The target was a Bet v I/major latex protein domain-containing protein from pineapple (Ananas comosus), with the sequence: MVAGCVSDEAKFAVGLDRLWKVFRDDHVHLPKMVPDHVASAEIVEGDGGPGTVKKIAFTPAAKIVTYVKRRLVMLDESNHVFKYEVLEGGVSEKIKSQTFEFKFESTGDETCVVELKVEYDTVDDEPLGAEEEKKLIQGPFMLFRGVEQYLLANPGA

The starting binder was a 65-residue minibinder: RRRRRDRDRDRDRERAAELRSLYLQKFMRYFFYDDVDPDYDEFMKWYDEGDVDALRDYIEDLEDN

Backbone model:
Amino acid sequence: MVAGCVSDEAKFAVGLDRLWKVFRDDHVHLPKMVPDHVASAEIVEGDGGPGTVKKIAFTPAAKIVTYVKRRLVMLDESNHVFKYEVLEGGVSEKIKSQTFEFKFESTGDETCVVELKVEYDTVDDEPLGAEEEKKLIQGPFMLFRGVEQYLLANPGA
Amino acid sequence: RRRRRDRDRDRDRERAAELRSLYLQKFMRYFFYDDVDPDYDEFMKWYDEGDVDALRDYIEDLEDN
Repeated sequence: MVAGCVSDEAKFAVGLDRLWKVFRDDHVHLPKMVPDHVASAEIVEGDGGPGTVKKIAFTPAAKIVTYVKRRLVMLDESNHVFKYEVLEGGVSEKIKSQTFEFKFESTGDETCVVELKVEYDTVDDEPLGAEEEKKLIQGPFMLFRGVEQYLLANPGA
Repeated sequence: RRRRRDRDRDRDRERAAELRSLYLQKFMRYFFYDDVDPDYDEFMKWYDEGDVDALRDYIEDLEDN
């Protein structure tokens, strides 16, 4: 079992509050905002606060990922931070455990930065490859880009 | 005359934004669902720069192979 940590940040052309609200409540929003990629999203345990388990089902695809189950382990509304741990699913059989921590920071009325930190443990004593590690960051940020485009195309609500 | 040039530039920017969004949606399909394993860093470079021609060329190469 080998521990790893990878982090990065990405800038978005939407205001903090808009992006935060989507991902804080992604079970409400993702199937509507990125329907080509998210088939359904639902709370399966809890009420939305820490301890809540969500299941995100992806559309039928060539890759092996059909769904992910994750538990919200920390939610900080004041600082716009949330952290979840993956309980089931995902893209790699090499990872035993993984957590994703997102921090949203305003950079202007219609811009923000999202920092992502992923911590993981491997199943075996073999470390994760560099490309596999990058995908832990790139996957979530691609989904954020899909949401960004939706929000830019739908400025009112 | 000056109004016409401004409208033409606005229309070109709107078209570029629409194409940029289209190529993002196409890239997301390859990224999430195909076995192609596309180059995220290269795509995002062109995406951040707004280089619609480079995005088109990149996506067309993926679709051809």

The site comprised a helical stretch of the target, from Lys134 to Gln149, and loops around its His37 and Ala61 to Ile64. The binder faced it with two helices and their connecting loop. All structures and binding outcomes here came from computation, not measurement. Each design edited the binder and was compared with the baseline, the best design up to that point.

The first design put methionine in place of Phe27, leucine in place of Phe32 and asparagine in place of Tyr33. Both phenylalanines had rested on target Met142, Phe32 also on target His37, and Tyr33 had met target His37, Thr59 and Ala61. As modeled, the edits appeared to impair binding severely. No reliable pose emerged, perhaps because so much aromatic surface was removed at once.

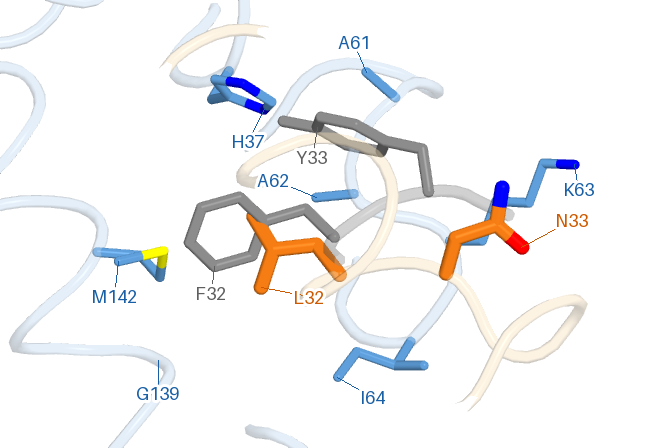
Leucine in place of Phe32 and asparagine in place of Tyr33 near target His37, Ala61 and Met142, with old side chains gray, new ones orange and target residues blue. Each close-up shows one of several predicted models, with close polar atoms joined by dashes; the discussion ignores those that don't recur across predictions.

The next design had glutamate in place of Leu24, serine in place of Arg29 and leucine in place of Phe32. Leu24 had lain against target Arg145 and Gln149, while Arg29 only grazed target His37. Relative to the baseline, the predicted association weakened greatly. The binder could not be placed with confidence; a charge at position 24 or the missing ring at 32 might have been responsible.

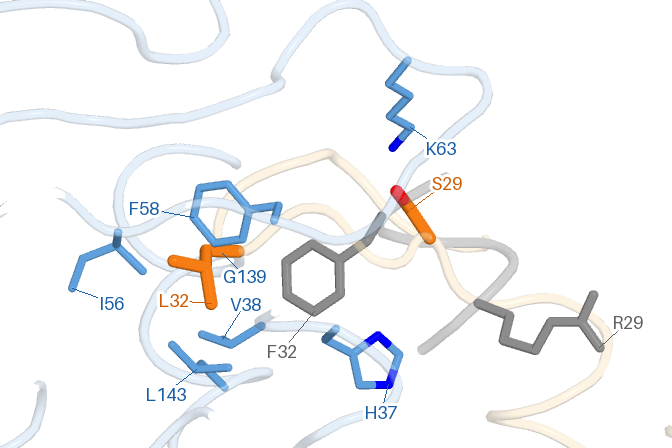
Leucine in place of Phe32 and serine in place of Arg29, overlaid on the earlier pose near target His37, Phe58 and Lys63.

Glycine in place of Ser21 removed a side chain from a position hydrogen-bonded to target Gln149. This variant was predicted to engage the target about as strongly as the baseline, and was not kept. Glycine hardly reached Gln149, so the bond seemed dispensable.

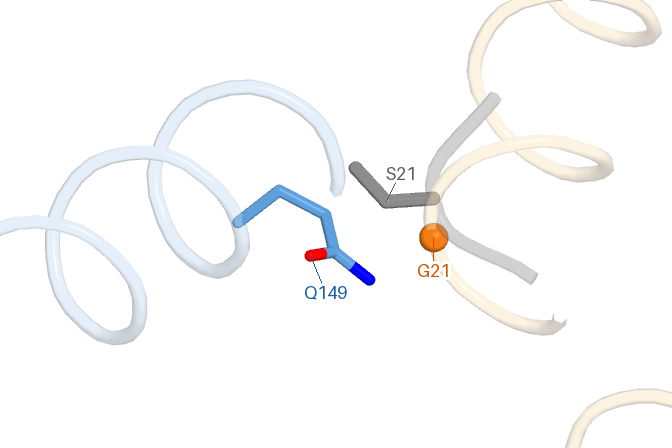
Glycine in place of Ser21, beside target Gln149.

Glutamine in place of Tyr33 changed the loop residue that had packed against target His37 and Ala61 and hydrogen-bonded to target Thr59. This variant was expected to bind more tightly, and it became the baseline. Gln33 hydrogen-bonded to the backbone of target Ala61, while binder Phe32 gained packing on target Ala62 and backbone-to-backbone hydrogen bonds with target Lys63 and Ile64. The slimmer side chain probably let the two main chains settle together.

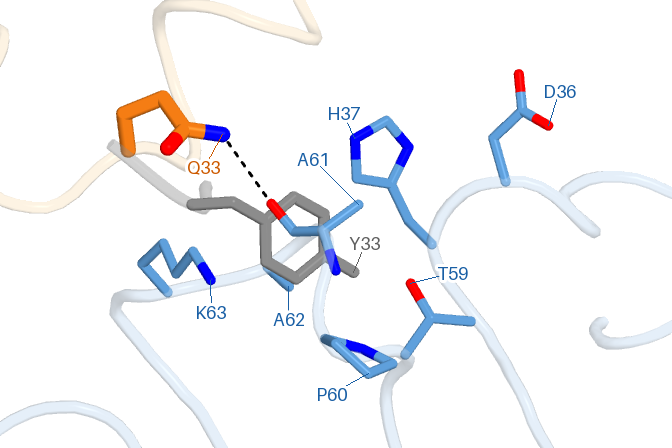
Glutamine in place of Tyr33, near target His37, Thr59 and Ala61.

Threonine in place of Ser21, valine in place of Leu24 and tyrosine in place of Phe27 altered residues that had touched target Gln149, Arg145 and Met142. The computed effect was much weaker binding. Tyr27 still met Met142, but Val24 no longer reached Arg145, and binder Phe32 and Gln33 lost their hydrogen bonds to target Ile64 and Ala61. Changes along the first helix may have shifted the loop, though no one edit could be blamed.

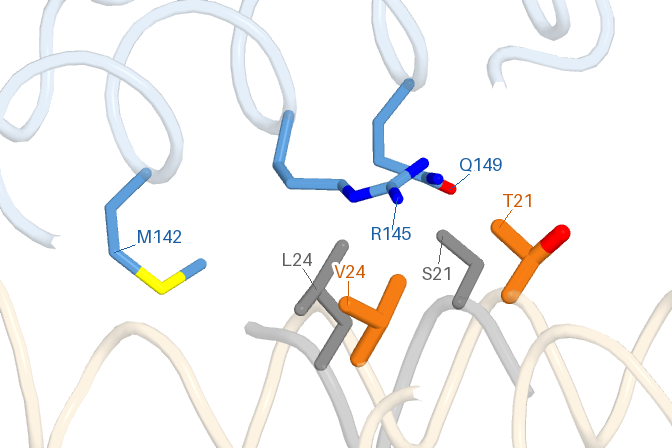
Valine in place of Leu24 and threonine in place of Ser21, near target Met142, Arg145 and Gln149.

Threonine in place of Met28 changed a residue lying across target His37, Met142 and Gly146. It rendered the binder far less potent in the prediction. Thr28 kept only His37 and Met142, and the binder's loop lost contacts with target Ala61 and Lys63. A short, branched, polar side chain probably filled this space less well than a long, flexible, nonpolar one.

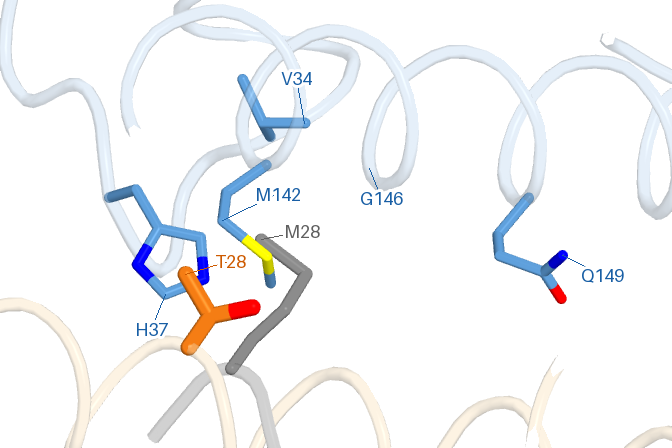
Threonine in place of Met28, near target His37, Met142 and Gly146.

Glutamine in place of Met28, leucine in place of Phe31 and arginine in place of Phe32 came together. All three original residues had contacted target Met142, with Phe31 also covering target Gln138 and Gly139. In the model, binding appeared badly impaired. No dependable pose was found, plausibly because polar and charged groups had entered a nonpolar cluster.

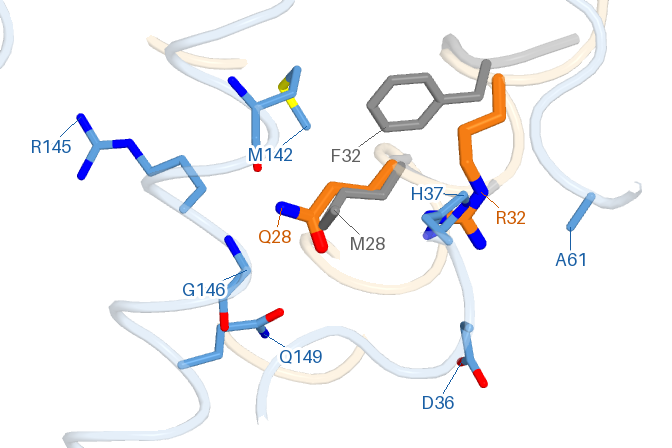
Arginine in place of Phe32 and glutamine in place of Met28, overlaid on the earlier pose near target His37, Ala61 and Met142.

Another design carried lysine in place of Arg20, glycine in place of Ser21 and lysine in place of Gln25. Arg20 had made no lasting target contact, Ser21 had hydrogen-bonded to target Gln149, and Gln25 had brushed it. The predicted association strengthened, and all three edits joined the baseline. Lys20 and Gly21 only skirted Gln149, against which binder Tyr47 now packed, and Lys25 lay at the fringe of target Asp36. Attraction to that aspartate might have helped, but these light contacts did not clearly explain the gain.

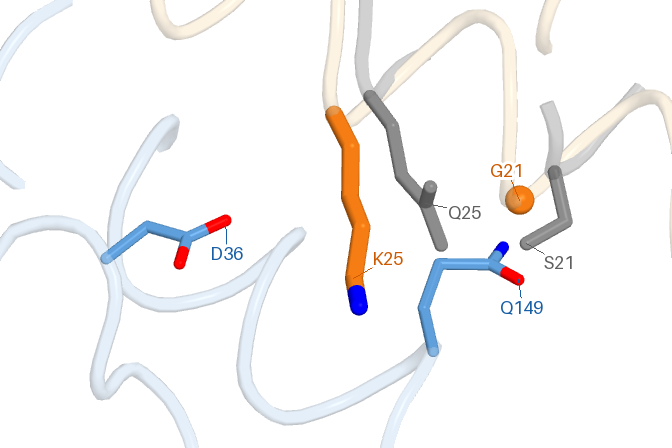
Glycine in place of Ser21 and lysine in place of Gln25, near target Asp36 and Gln149.

Isoleucine in place of Ala17, tyrosine in place of Leu22 and histidine in place of Tyr30 followed. Of the old residues, only Ala17 had approached the target, at Gln149. The modeled variant engaged the target about as strongly as the baseline, which stood. Ile17 packed on target Leu152, and binder Asp34 took over the salt bridge to target Lys135 from binder Asp37. Extra packing at the rim apparently offered no net benefit.

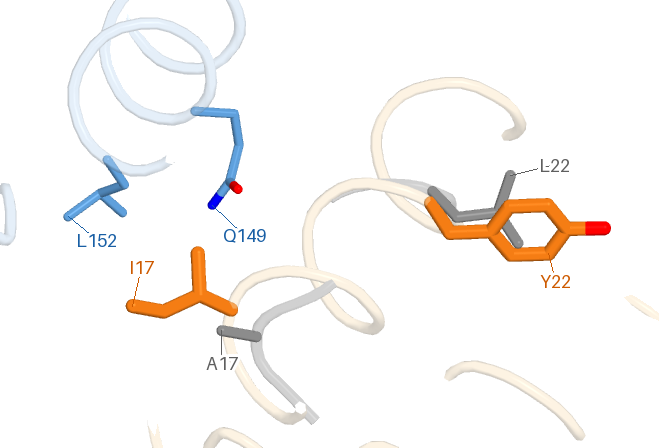
Isoleucine in place of Ala17 and tyrosine in place of Leu22, with target Gln149 and Leu152.

Tyrosine in place of Phe31, glycine in place of Asp34 and phenylalanine in place of Tyr40 were combined. Both old rings had touched target Gln138 and Met142, and Asp34 had leaned on target Lys63. The variant was expected to bind less tightly than the baseline. The new rings kept their partners and Tyr31 added a hydrogen bond to the backbone of target Gly139, but the loop's contacts with target Lys63 and Ala61 disappeared. Glycine may have loosened the loop, although its effect was not isolated.

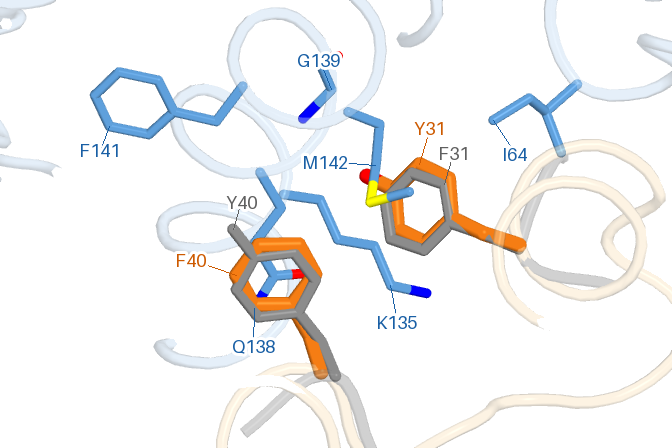
Tyrosine in place of Phe31 and phenylalanine in place of Tyr40, near target Gln138, Gly139 and Met142.

Arginine in place of Met28, glutamine in place of Asp34 and glutamate in place of Asp37 changed residues that had met target His37 and Met142, Lys63, and Lys135, respectively. The computed result was sharply weakened binding. The complex had no trustworthy pose, and a bulky charge in methionine's nonpolar space was a likely contributor.

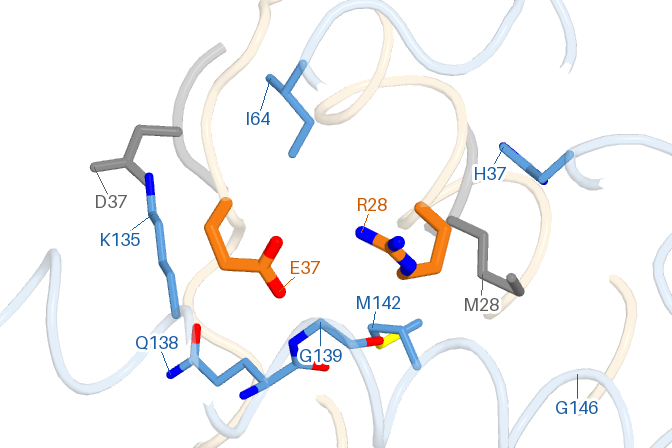
Arginine in place of Met28 and glutamate in place of Asp37, overlaid on the earlier pose near target His37, Lys135 and Met142.

Glycine in place of Asp34 was next joined by valine in place of Tyr47 and threonine in place of Asp48. Tyr47 had packed on target Arg145 and Gln149 and hydrogen-bonded to target Glu148 and Gln149, while Asp48 had formed a salt bridge with Arg145. The edits made the binder much less potent by prediction. Val47 and Thr48 scarcely reached Arg145, which probably left the second helix poorly anchored.

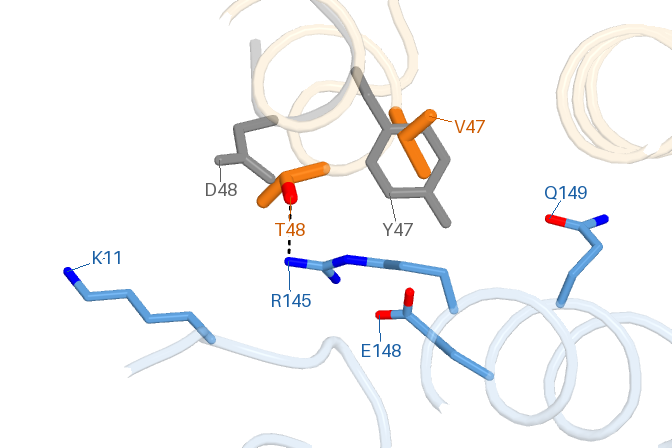
Valine in place of Tyr47 and threonine in place of Asp48, near target Arg145, Glu148 and Gln149.

Phenylalanine in place of Asp48 changed only the acidic partner of target Arg145. As modeled, it appeared to impair binding greatly. The ring packed on the arginine, but the salt bridge was gone, along with binder Tyr47's hydrogen bond to target Glu148 and loop contacts with target Ala61 and Lys63. Packing seemed a poor substitute for charge pairing here.

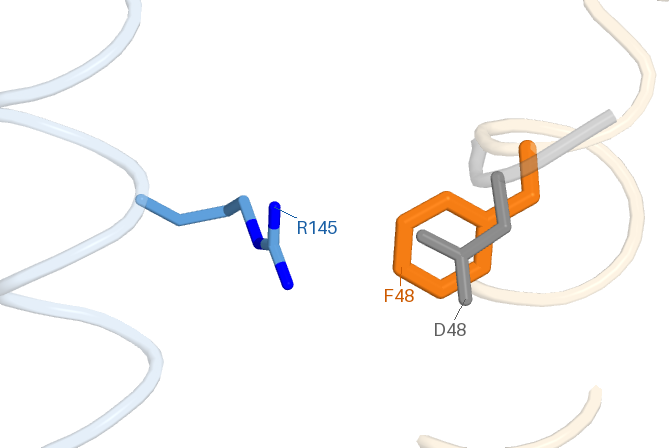
Phenylalanine in place of Asp48, beside target Arg145.

Aspartate in place of Gln33, leucine in place of Tyr40 and glutamine in place of Tyr47 altered contacts with target Ala61, with Gln138 and Met142, and with Arg145, Glu148 and Gln149, respectively. The predicted association weakened markedly. Leu40 stayed engaged and reached target Phe141, but Asp33 missed Ala61, Gln47 held no lasting contact, and binder Asp48 lost its salt bridge. Losses at both ends of the site probably outweighed the new packing.

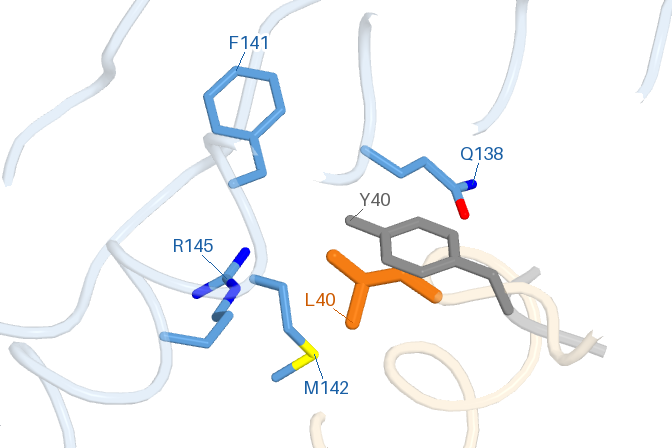
Leucine in place of Tyr40, near target Gln138, Phe141 and Met142.

Glutamate in place of Asp12 lengthened a residue with no persistent target contact. The variant was predicted to engage the target about as strongly as the baseline, and was set aside. Glu12 likewise stayed clear of the interface.

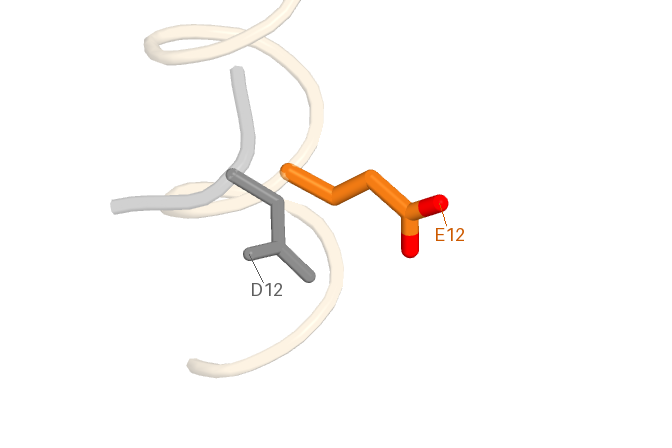
Glutamate in place of Asp12, with no target residue near enough to be drawn.

Glutamate in place of Phe31, leucine in place of Gln33 and glutamine in place of Asp34 changed residues that had met target Gln138, Gly139 and Met142, as well as the target's Ala61 and Lys63. This variant was expected to bind far less tightly. Its placement was uncertain, perhaps because a charge had replaced a packed ring and leucine's side chain could not form a hydrogen bond.

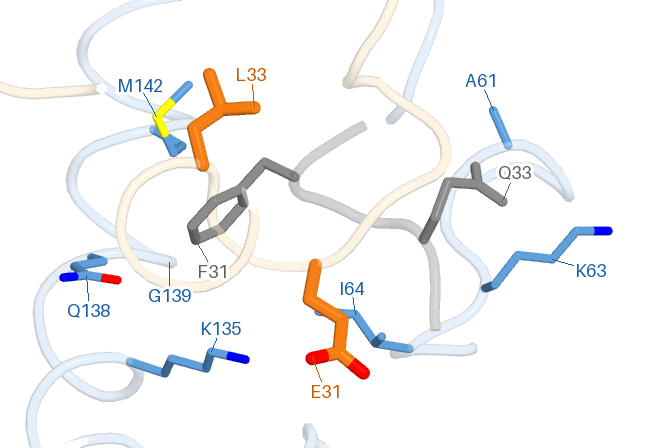
Glutamate in place of Phe31 and leucine in place of Gln33, overlaid on the earlier pose near target Ala61, Gly139 and Met142.

Tyrosine in place of Leu24 enlarged the side chain lying against target Arg145 and Gln149. The computed effect was a steep loss of binding. No convincing pose resulted, suggesting that the ring was too large for a space that seemed to suit leucine in both size and character.

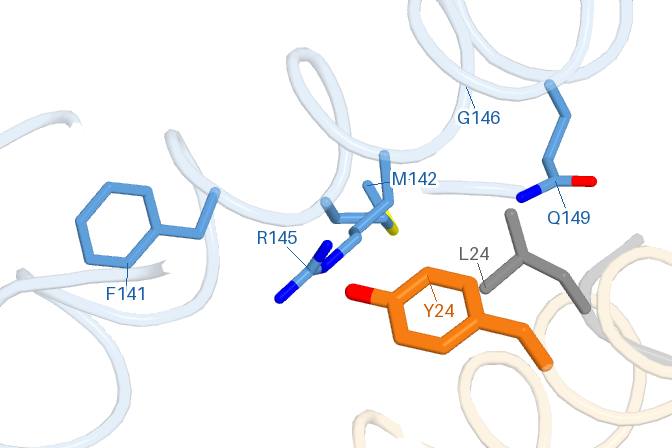
Tyrosine in place of Leu24, near target Arg145, Gly146 and Gln149.

Glutamate in place of Asp37 lengthened the salt-bridge partner of target Lys135. It left the binder neither clearly more nor less potent in the prediction, and was not kept. Glu37 preserved the bridge, so either acid seemed to serve, and the earlier loss involving this edit probably arose at position 28 or 34.

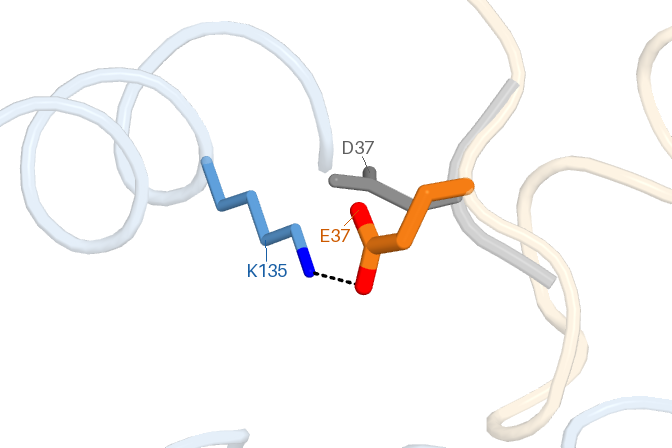
Glutamate in place of Asp37, beside target Lys135.

The best design overall carried lysine in place of Arg20, glycine in place of Ser21, lysine in place of Gln25 and glutamine in place of Tyr33. It was predicted to bind far better than the starting binder, with a confidently modeled interface. Its sequence was: RRRRRDRDRDRDRERAAELKGLYLKKFMRYFFQDDVDPDYDEFMKWYDEGDVDALRDYIEDLEDN

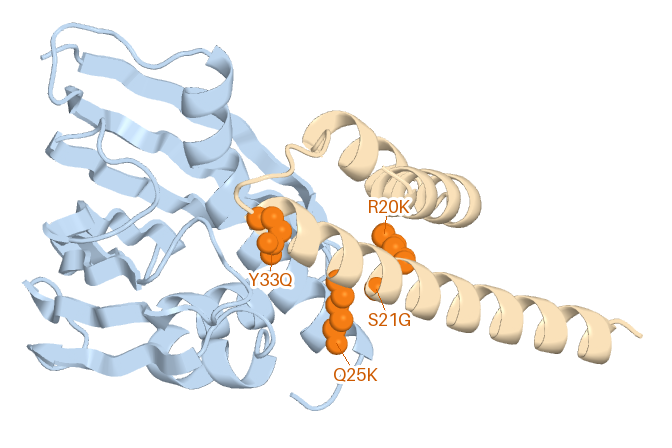
The whole final complex, with the target pale blue, the binder pale orange and side chains that differ from the start as orange spheres.

The predictions favored a nonpolar cluster around target Met142, built from binder Phe27, Met28, Phe31 and Phe32 and flanked by Tyr40. In the binder's loop, they favored glutamine at 33, bonded to the backbone of target Ala61, with Phe32 pairing its own backbone with target Lys63 and Ile64. Asp34 rested on target Lys63, and either acid at 37 paired with target Lys135. Target Arg145 was best met by binder Leu24, Met44, Tyr47 and Asp48, the tyrosine also hydrogen-bonding to target Glu148 and Gln149.

The predictions disfavored a bulky ring at binder position 24, a short polar residue at 28 and loss of the negative charge at 48, each seen as a single edit. Combined edits also argued, less directly, against charges in the nonpolar cluster and against giving up Asp34 or Tyr47. Binder positions 12, 17, 21, 22 and 30 tolerated some change, and added contacts did not in themselves bring tighter predicted binding.